Mutations in a minibinder against an HPt domain

The target was an HPt domain-containing protein from Gammaproteobacteria. HPt domains are small helical units that relay phosphoryl groups in signalling pathways.

Target sequence: MKTQICDPTILNLQILADIYGDESSETIVAALSGFYQAAKPYITALQQSFLEQDLSALSTVAHSLNGICGLTGVIRLATLCRQLEQAAKAKQKSVVSNLMAELTVHWPVLEKQLNFVLKQYGGADAEGIIC

The binder was a helical minibinder of 94 residues.

Starting sequence: SSEIEELLEEIEDLIDGDDVKENFEEILDKFRELFELLKEENPNFTEADVDFFNNAIDGLERYIKKIEDDKDEIQEYLRKYFYKVYDFVEGLVQ

The predicted pose of the binder on its target:
């Protein structure tokens, strides 16, 4: 599997392989599935914190999601989370609003990229499509 | 909490020690203990987080077992993971 099929600013498979110790299909599938399961509740919590205008909660959730992202190689999402945390701590409501709009557009793109990689690695054993 | 801080110090000391190669399984077990303790003390750290971090630990174990007796590489690999976990925990318990 070639990293050039996947935009490394969205999902960097080299970072993922470095953390998880190999590039086997089983390892990649487990890592990305685990990321999705852990990250999705944080995404929901970010969106809810924004709806409630709770910048303190938003900052805390963004920090935690950034940590999850850092162990996965999802570079763009990690950057958005770090920027959200900083803007929320500084109480910059318009900046937070703009970053949340970017995150709302980006998350489905990342989900699509995750599914694409999972199909590529899952398809290597002729089992077909995951999710 | 002082229990989380104490465990982090124990992990760091083991990683930086001369016997890191001999102690790597203990180091990984202490990371697993840390994640359970975080779940017990922090309502925002859930079973999905424990599973995510334990899956990463399983990956570290696979990689370290493939390294042919390179103590320095094992130590550097564990330090890299430790700093990511430390940064995460620092934000969680502030």
């Amino acid at each position: 599997m070639k990293t050039q099929i996947c935009d490394p600013t969205i999902l960097n498979l080299q970072i993922l392989a470095d953390i998880y110790g190999d590039e086997s299909s089983e390892t990649i599938v487990a890592a990305l599935s685990g990321f999705y399961q852990a990250a999705k509740p944080y995404i929901t919590a970010l969106q809810q914190s924004f709806l409630e205008q709770d910048l303190s909660a938003l900052s805390t959730v963004a920090h935690s999601l950034n940590g999850i992202c850092g162990l996965t190689g999802v570079i763009r999402l990690a950057t958005l989370c770090r920027q959200l945390e900083q803007a929320a701590k500084a109480k910059q409501k318009s900046v937070v609003s703009n970053l949340m709009a970017e995150l709302t557009v980006h998350w489905p793109v990342l989900e699509k990229q995750l599914n694409f990689v999972l199909k590529q690695y899952g398809g290597a054993d002729a089992e077909g499509i995951i999710c | 909490s002082s229990e989380i801080e104490e465990l982090l110090e124990e992990i760091e000391d083991l990683i930086d020690g001369d016997d890191v190669k001999e102690n790597f399984e203990e180091i990984l077990d202490k990371f697993r203990e840390l994640f359970e303790l975080l779940k017990e003390e922090n309502p925002n750290f859930t079973e999905a987080d424990v599973d995510f971090f334990n899956n990463a630990i399983d990956g570290l174990e696979r990689y370290i077992k493939k390294i042919e007796d390179d103590k320095d590489e094992i130590q550097e690999y564990l330090r890299k993971y430790f700093y990511k976990v430390y940064d995460f925990v620092e934000g969680l318990v502030q």

The site on the target was mostly helical. It included a hydrophobic patch formed by F35, A38, I68 and L71, with Y42, H63 and S64 nearby, and a stretch from D18 to D22 that ran from a helix into a loop. The binder faced it with its third and fourth helices. All structures here were computed, and every effect came from a prediction of interface quality rather than from an experiment. Each variant carried one mutation in the binder and was compared with the working design, the best found up to that point.

The first mutation, A56V, was predicted to weaken binding greatly. A56, in the third helix, had rested against the target's Y20. With valine there, the complex could not be modelled reliably, so there were no new contacts to read. Valine branches right beside the backbone, which may have been awkward in a helix lying close to the target. The starting design was retained.

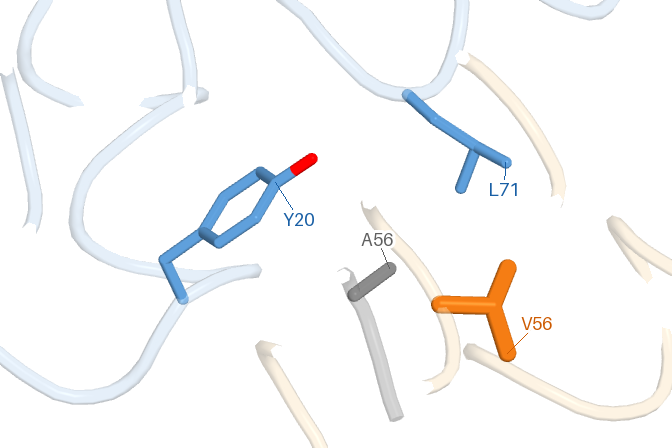
A56V laid onto the earlier pose near target Y20 and L71, with the old side chain in gray, the new one in orange and target residues in blue. The close-ups each come from a single predicted structure, whose polar contacts are dashed; only those that persist from model to model count as bonds in the text.

The computed verdict on K84N was reduced binding. K84, in the fourth helix, lay against the target's L71, and asparagine did too, but the binder's F53 lost contact with the target's I68. Lysine's long hydrocarbon stem probably covered the edge of a hydrophobic patch better than a short amide could. K84 stayed.

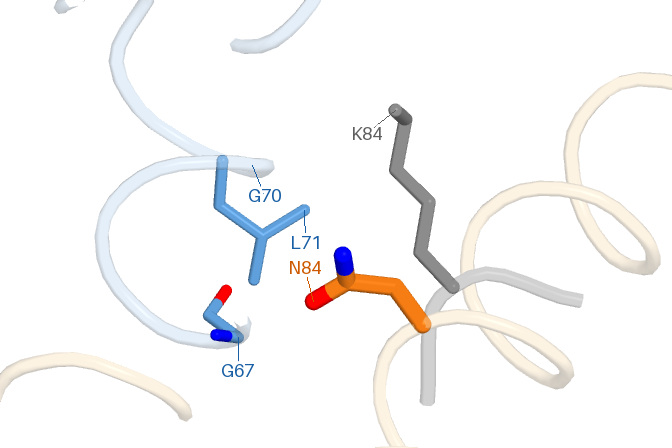
K84N with target G67, G70 and L71.

The A56L variant showed improved binding in the prediction. Leucine kept alanine's contact with the target's Y20 and also reached L71. Elsewhere, the binder's K66 traded its salt bridge with the target's D22 for a hydrogen bond to the backbone of G21, and the binder's F88 left the target's G67. Leucine branches farther out than valine and suits helices well, so it plausibly filled space without crowding the backbone. This variant became the working design.

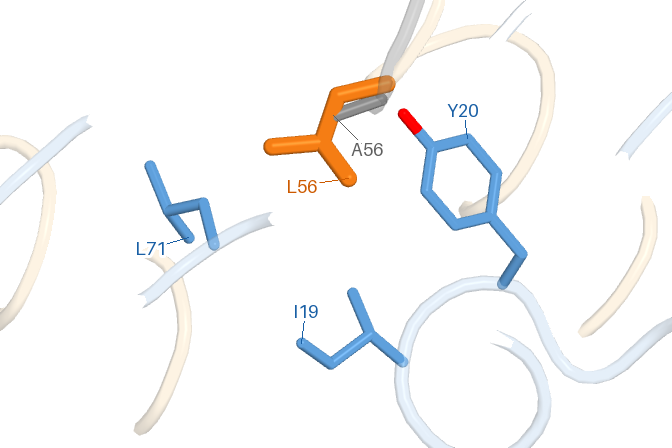
A56L with target I19, Y20 and L71.

N55Y was expected to weaken binding. In the working design, N55 of the third helix only grazed the target's Y20, A30 and A31. Tyrosine settled against A30, but a salt bridge that now joined the binder's R62 to the target's D22 disappeared. The ring may have shifted the helix enough to cost more than it gained, and N55 was kept.

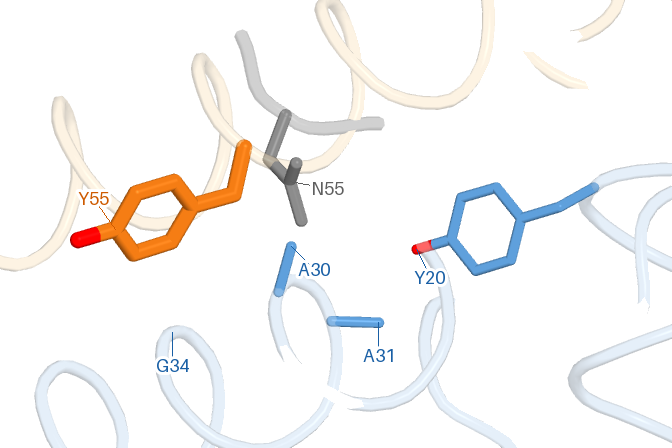
N55Y with target Y20, A30, A31 and G34.

For F88W, the modelled verdict was greatly reduced binding. F88, in the fourth helix, sat against the target's S64 and I68. Tryptophan touched H63, S64 and G67 and made hydrogen bonds involving the backbone at H63 and S64, while the binder's N44 gained a backbone hydrogen bond to the target's Y42. However, neither residue 88 nor the binder's F53 still touched I68, and the binder's D87 lost its backbone hydrogen bond to H63. The new contacts apparently could not replace a close hydrophobic fit, so F88 remained.

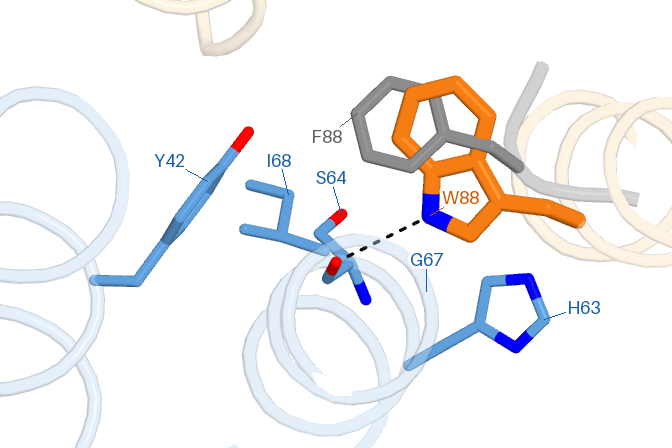
F88W with target H63, S64, G67 and I68.

The R62S variant showed a large drop in predicted binding. R62, in the third helix, had paired with the target's D22, whereas serine made no lasting contact. The binder's K66 also lost its hydrogen bond to the target's G21, although the binder's F52 gained contact with the target's G34. A short, neutral side chain seemed unable to hold the acidic loop, and the mutation was dropped.

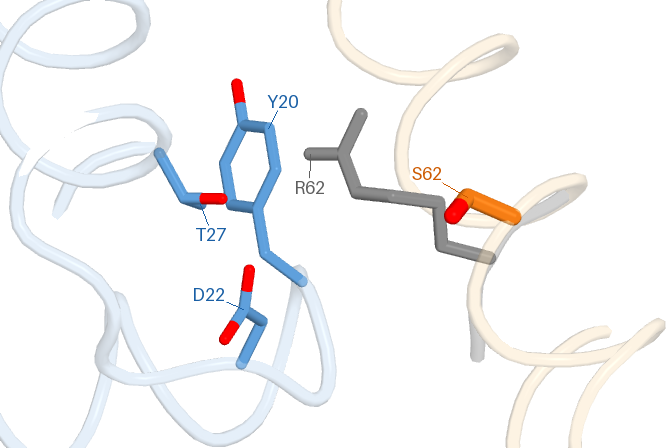
R62S with target Y20, D22 and T27.

The prediction for F52R was much weaker binding. F52, in the third helix, sat among the target's F35, A38, I68 and L71, and with arginine no dependable arrangement of the complex emerged. Burying a charge among nonpolar side chains costs it its surrounding water and supplies no partner in return, which was the likely problem. The working design kept F52.

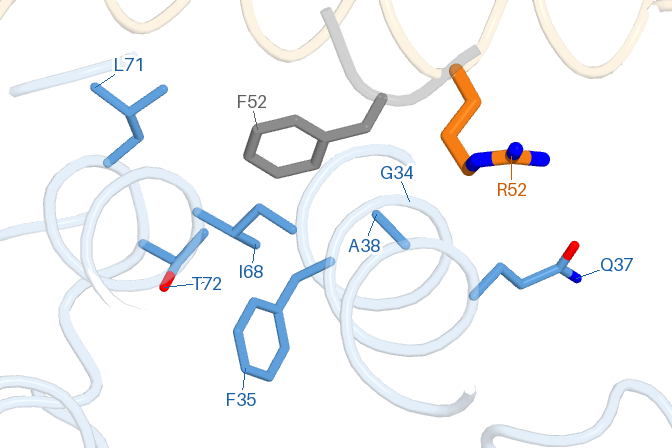
F52R with target F35, A38, I68 and L71.

The computed verdict on R62M was a large loss of binding. Methionine gave up the salt bridge to the target's D22 and found no steady contact of its own. It is long and flexible but uncharged, so together with the serine result it suggested that length alone was insufficient and that the positive charge mattered. R62 was retained.

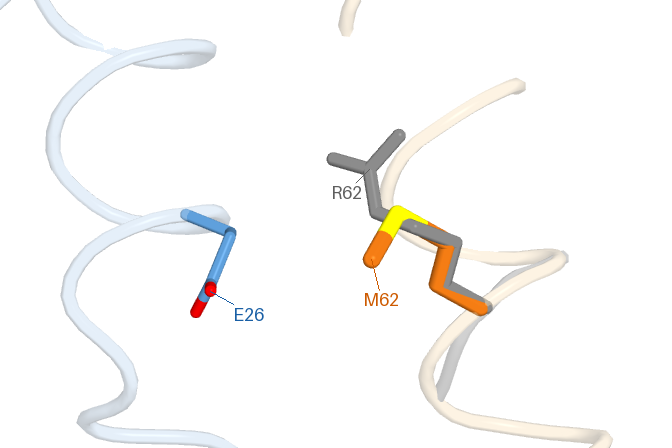
R62M with target E26, the old binder laid onto the new pose.

The F88T variant showed greatly reduced binding in the model. Threonine touched the target's G67 and L71 in place of S64 and I68. The binder's F53 came away from I68 and L71, and its D49 no longer lay against the target's Y42. A small polar residue presumably could not fill the ring's place, loosening its neighbours as well. The mutation was not carried forward.

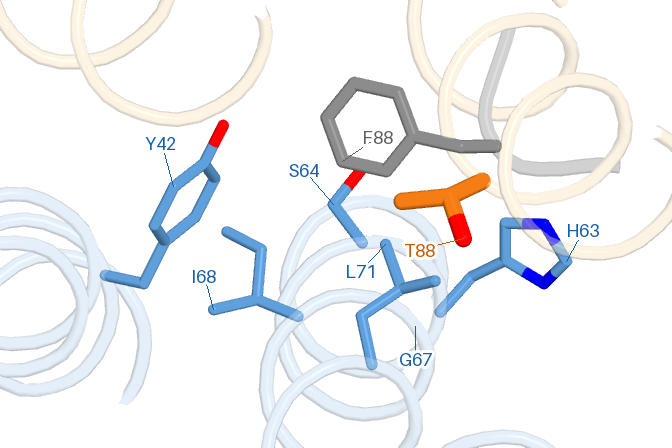
F88T with target S64, G67, I68 and L71.

Y63Q was predicted to strengthen binding. The binder's Y63, in the third helix, had lain against the target's G21. Glutamine preserved that contact and added a hydrogen bond to the backbone of D18. Backbone carbonyls are often exposed where a helix ends, and a flexible amide was probably better placed to reach one than a rigid ring. The working design now carried A56L and Y63Q.

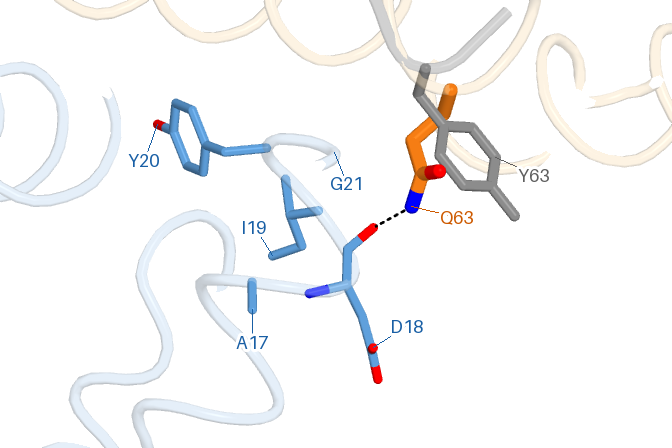
Y63Q with target D18 and G21.

For F88V, the predicted verdict was sharply reduced binding. Valine touched the target's G67 instead of S64 and I68, and the binder's F53 again lost I68. Being hydrophobic was evidently not enough. The larger tryptophan and the smaller threonine and valine had all disrupted contact with I68, suggesting that phenylalanine's size and shape mattered. F88 stayed.

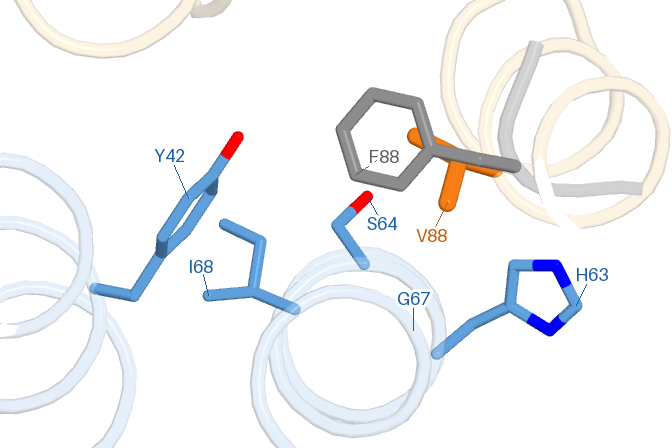
F88V with target S64, G67 and I68.

The D49L variant showed weaker computed binding. D49, in the third helix, both touched the target's Y42 and hydrogen-bonded to it. Leucine lay against Y42 and I68 but could not make that bond, and the binder's F53 lost I68. Leucine may have competed with F53 while leaving the tyrosine hydroxyl without its partner. Aspartate was kept.

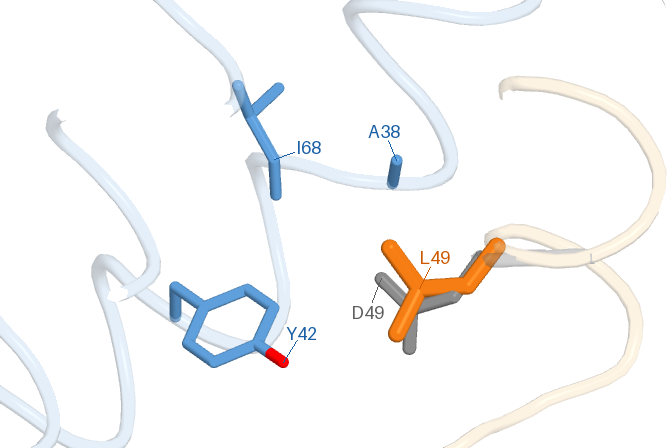
D49L with target A38, Y42 and I68.

E6R was expected to weaken binding. Position 6 lay in the first helix, and neither glutamate nor arginine made steady contact with the target. The contacts did not explain this result, and the working design was unchanged.

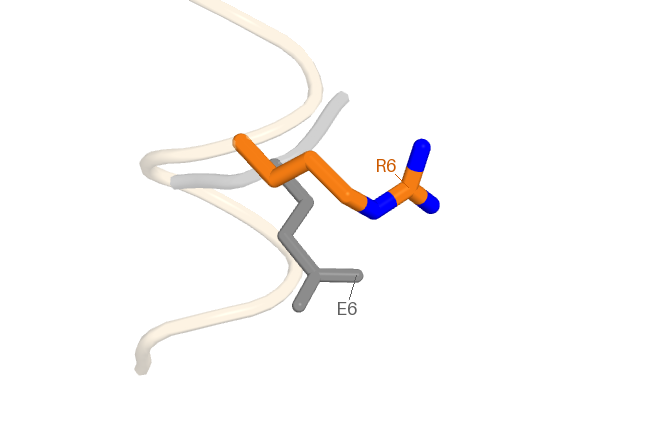
E6R, with no target residue close enough to be drawn.

The modelled verdict on L56K was greatly reduced binding. By this stage L56 had steady contact only with the target's L71. Lysine touched I19, Y20 and L71, while the binder's Y81 lost a contact with I19. Lysine reached farther, but probably at the price of placing a charge in hydrophobic surroundings. L56 was retained.

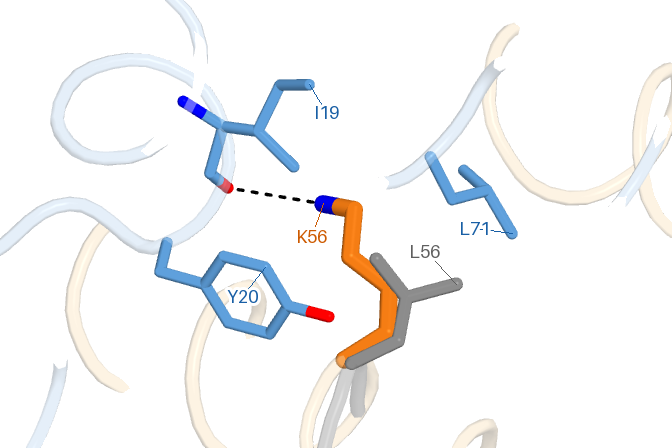
L56K with target I19, Y20 and L71.

The D87Q variant showed reduced binding in the prediction. In the fourth helix, both residues made the same backbone hydrogen bond to the target's H63, so the contacts offered no explanation. Aspartate's negative charge might have been useful near the histidine, but that was conjecture. D87 remained.

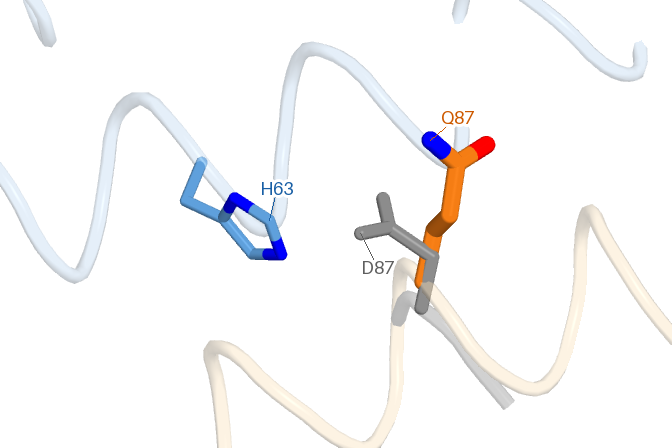
D87Q with target H63.

A48I was predicted to weaken binding. A48, in the third helix, only brushed the target's Q37 and A38. Isoleucine pressed against both, and the binder's L56 regained contact with the target's Y20. Why the fuller contact fared worse was unclear, though a bulky branched residue may have fitted this edge poorly. Alanine was kept.

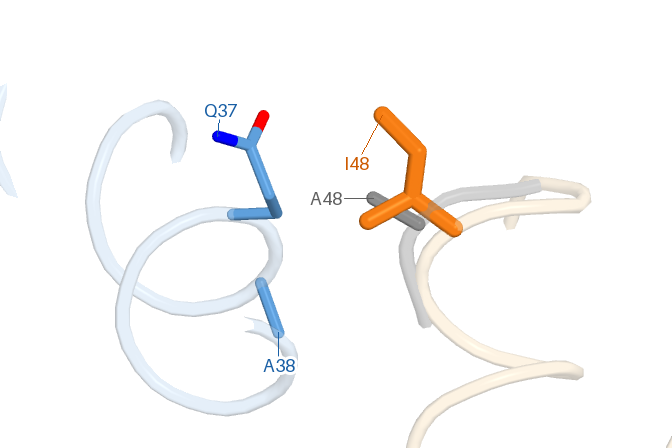
A48I with target Q37 and A38.

The best design overall therefore carried A56L and Y63Q. Its interface was modelled with confidence, and its predicted binding was far better than that of the starting design.

Final sequence: SSEIEELLEEIEDLIDGDDVKENFEEILDKFRELFELLKEENPNFTEADVDFFNNLIDGLERQIKKIEDDKDEIQEYLRKYFYKVYDFVEGLVQ

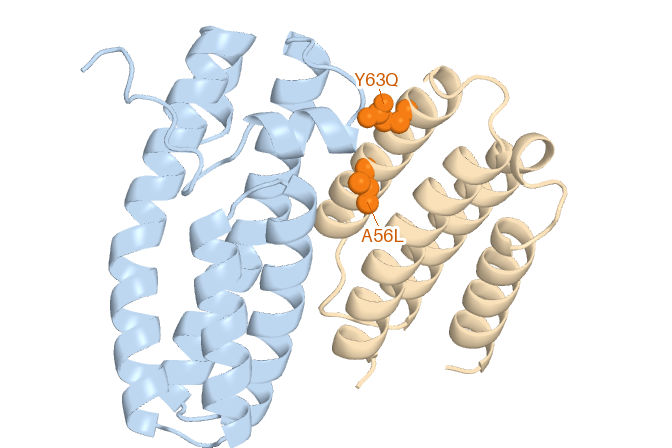
The final complex, with the target in pale blue, the binder in pale orange and the side chains that differ from the start as orange spheres.

For this target, the predictions favored a closely fitted hydrophobic centre. That meant phenylalanine at binder position 52 among the target's F35, A38, I68 and L71, leucine at 56 against L71, and phenylalanine at 88 against S64 and I68. The binder's K84 and the untested F53 and Y81 also covered L71, and F53 lost its contact with I68 in several of the poorer variants.

Around that centre, the predictions favored specific polar partners on the binder: aspartate at 49 for the target's Y42, arginine at 62 for D22, glutamine at 63 for the D18 backbone, and aspartate at 87 near H63. The binder's K66 and Y77, also untested, bonded to the target backbone at G21 and I19. The predictions argued against positive charge at binder positions 52 and 56, valine at 56, a larger or smaller residue at 88, loss of the charge at 62, and extra bulk at 48 or 55, even when a mutation added contacts.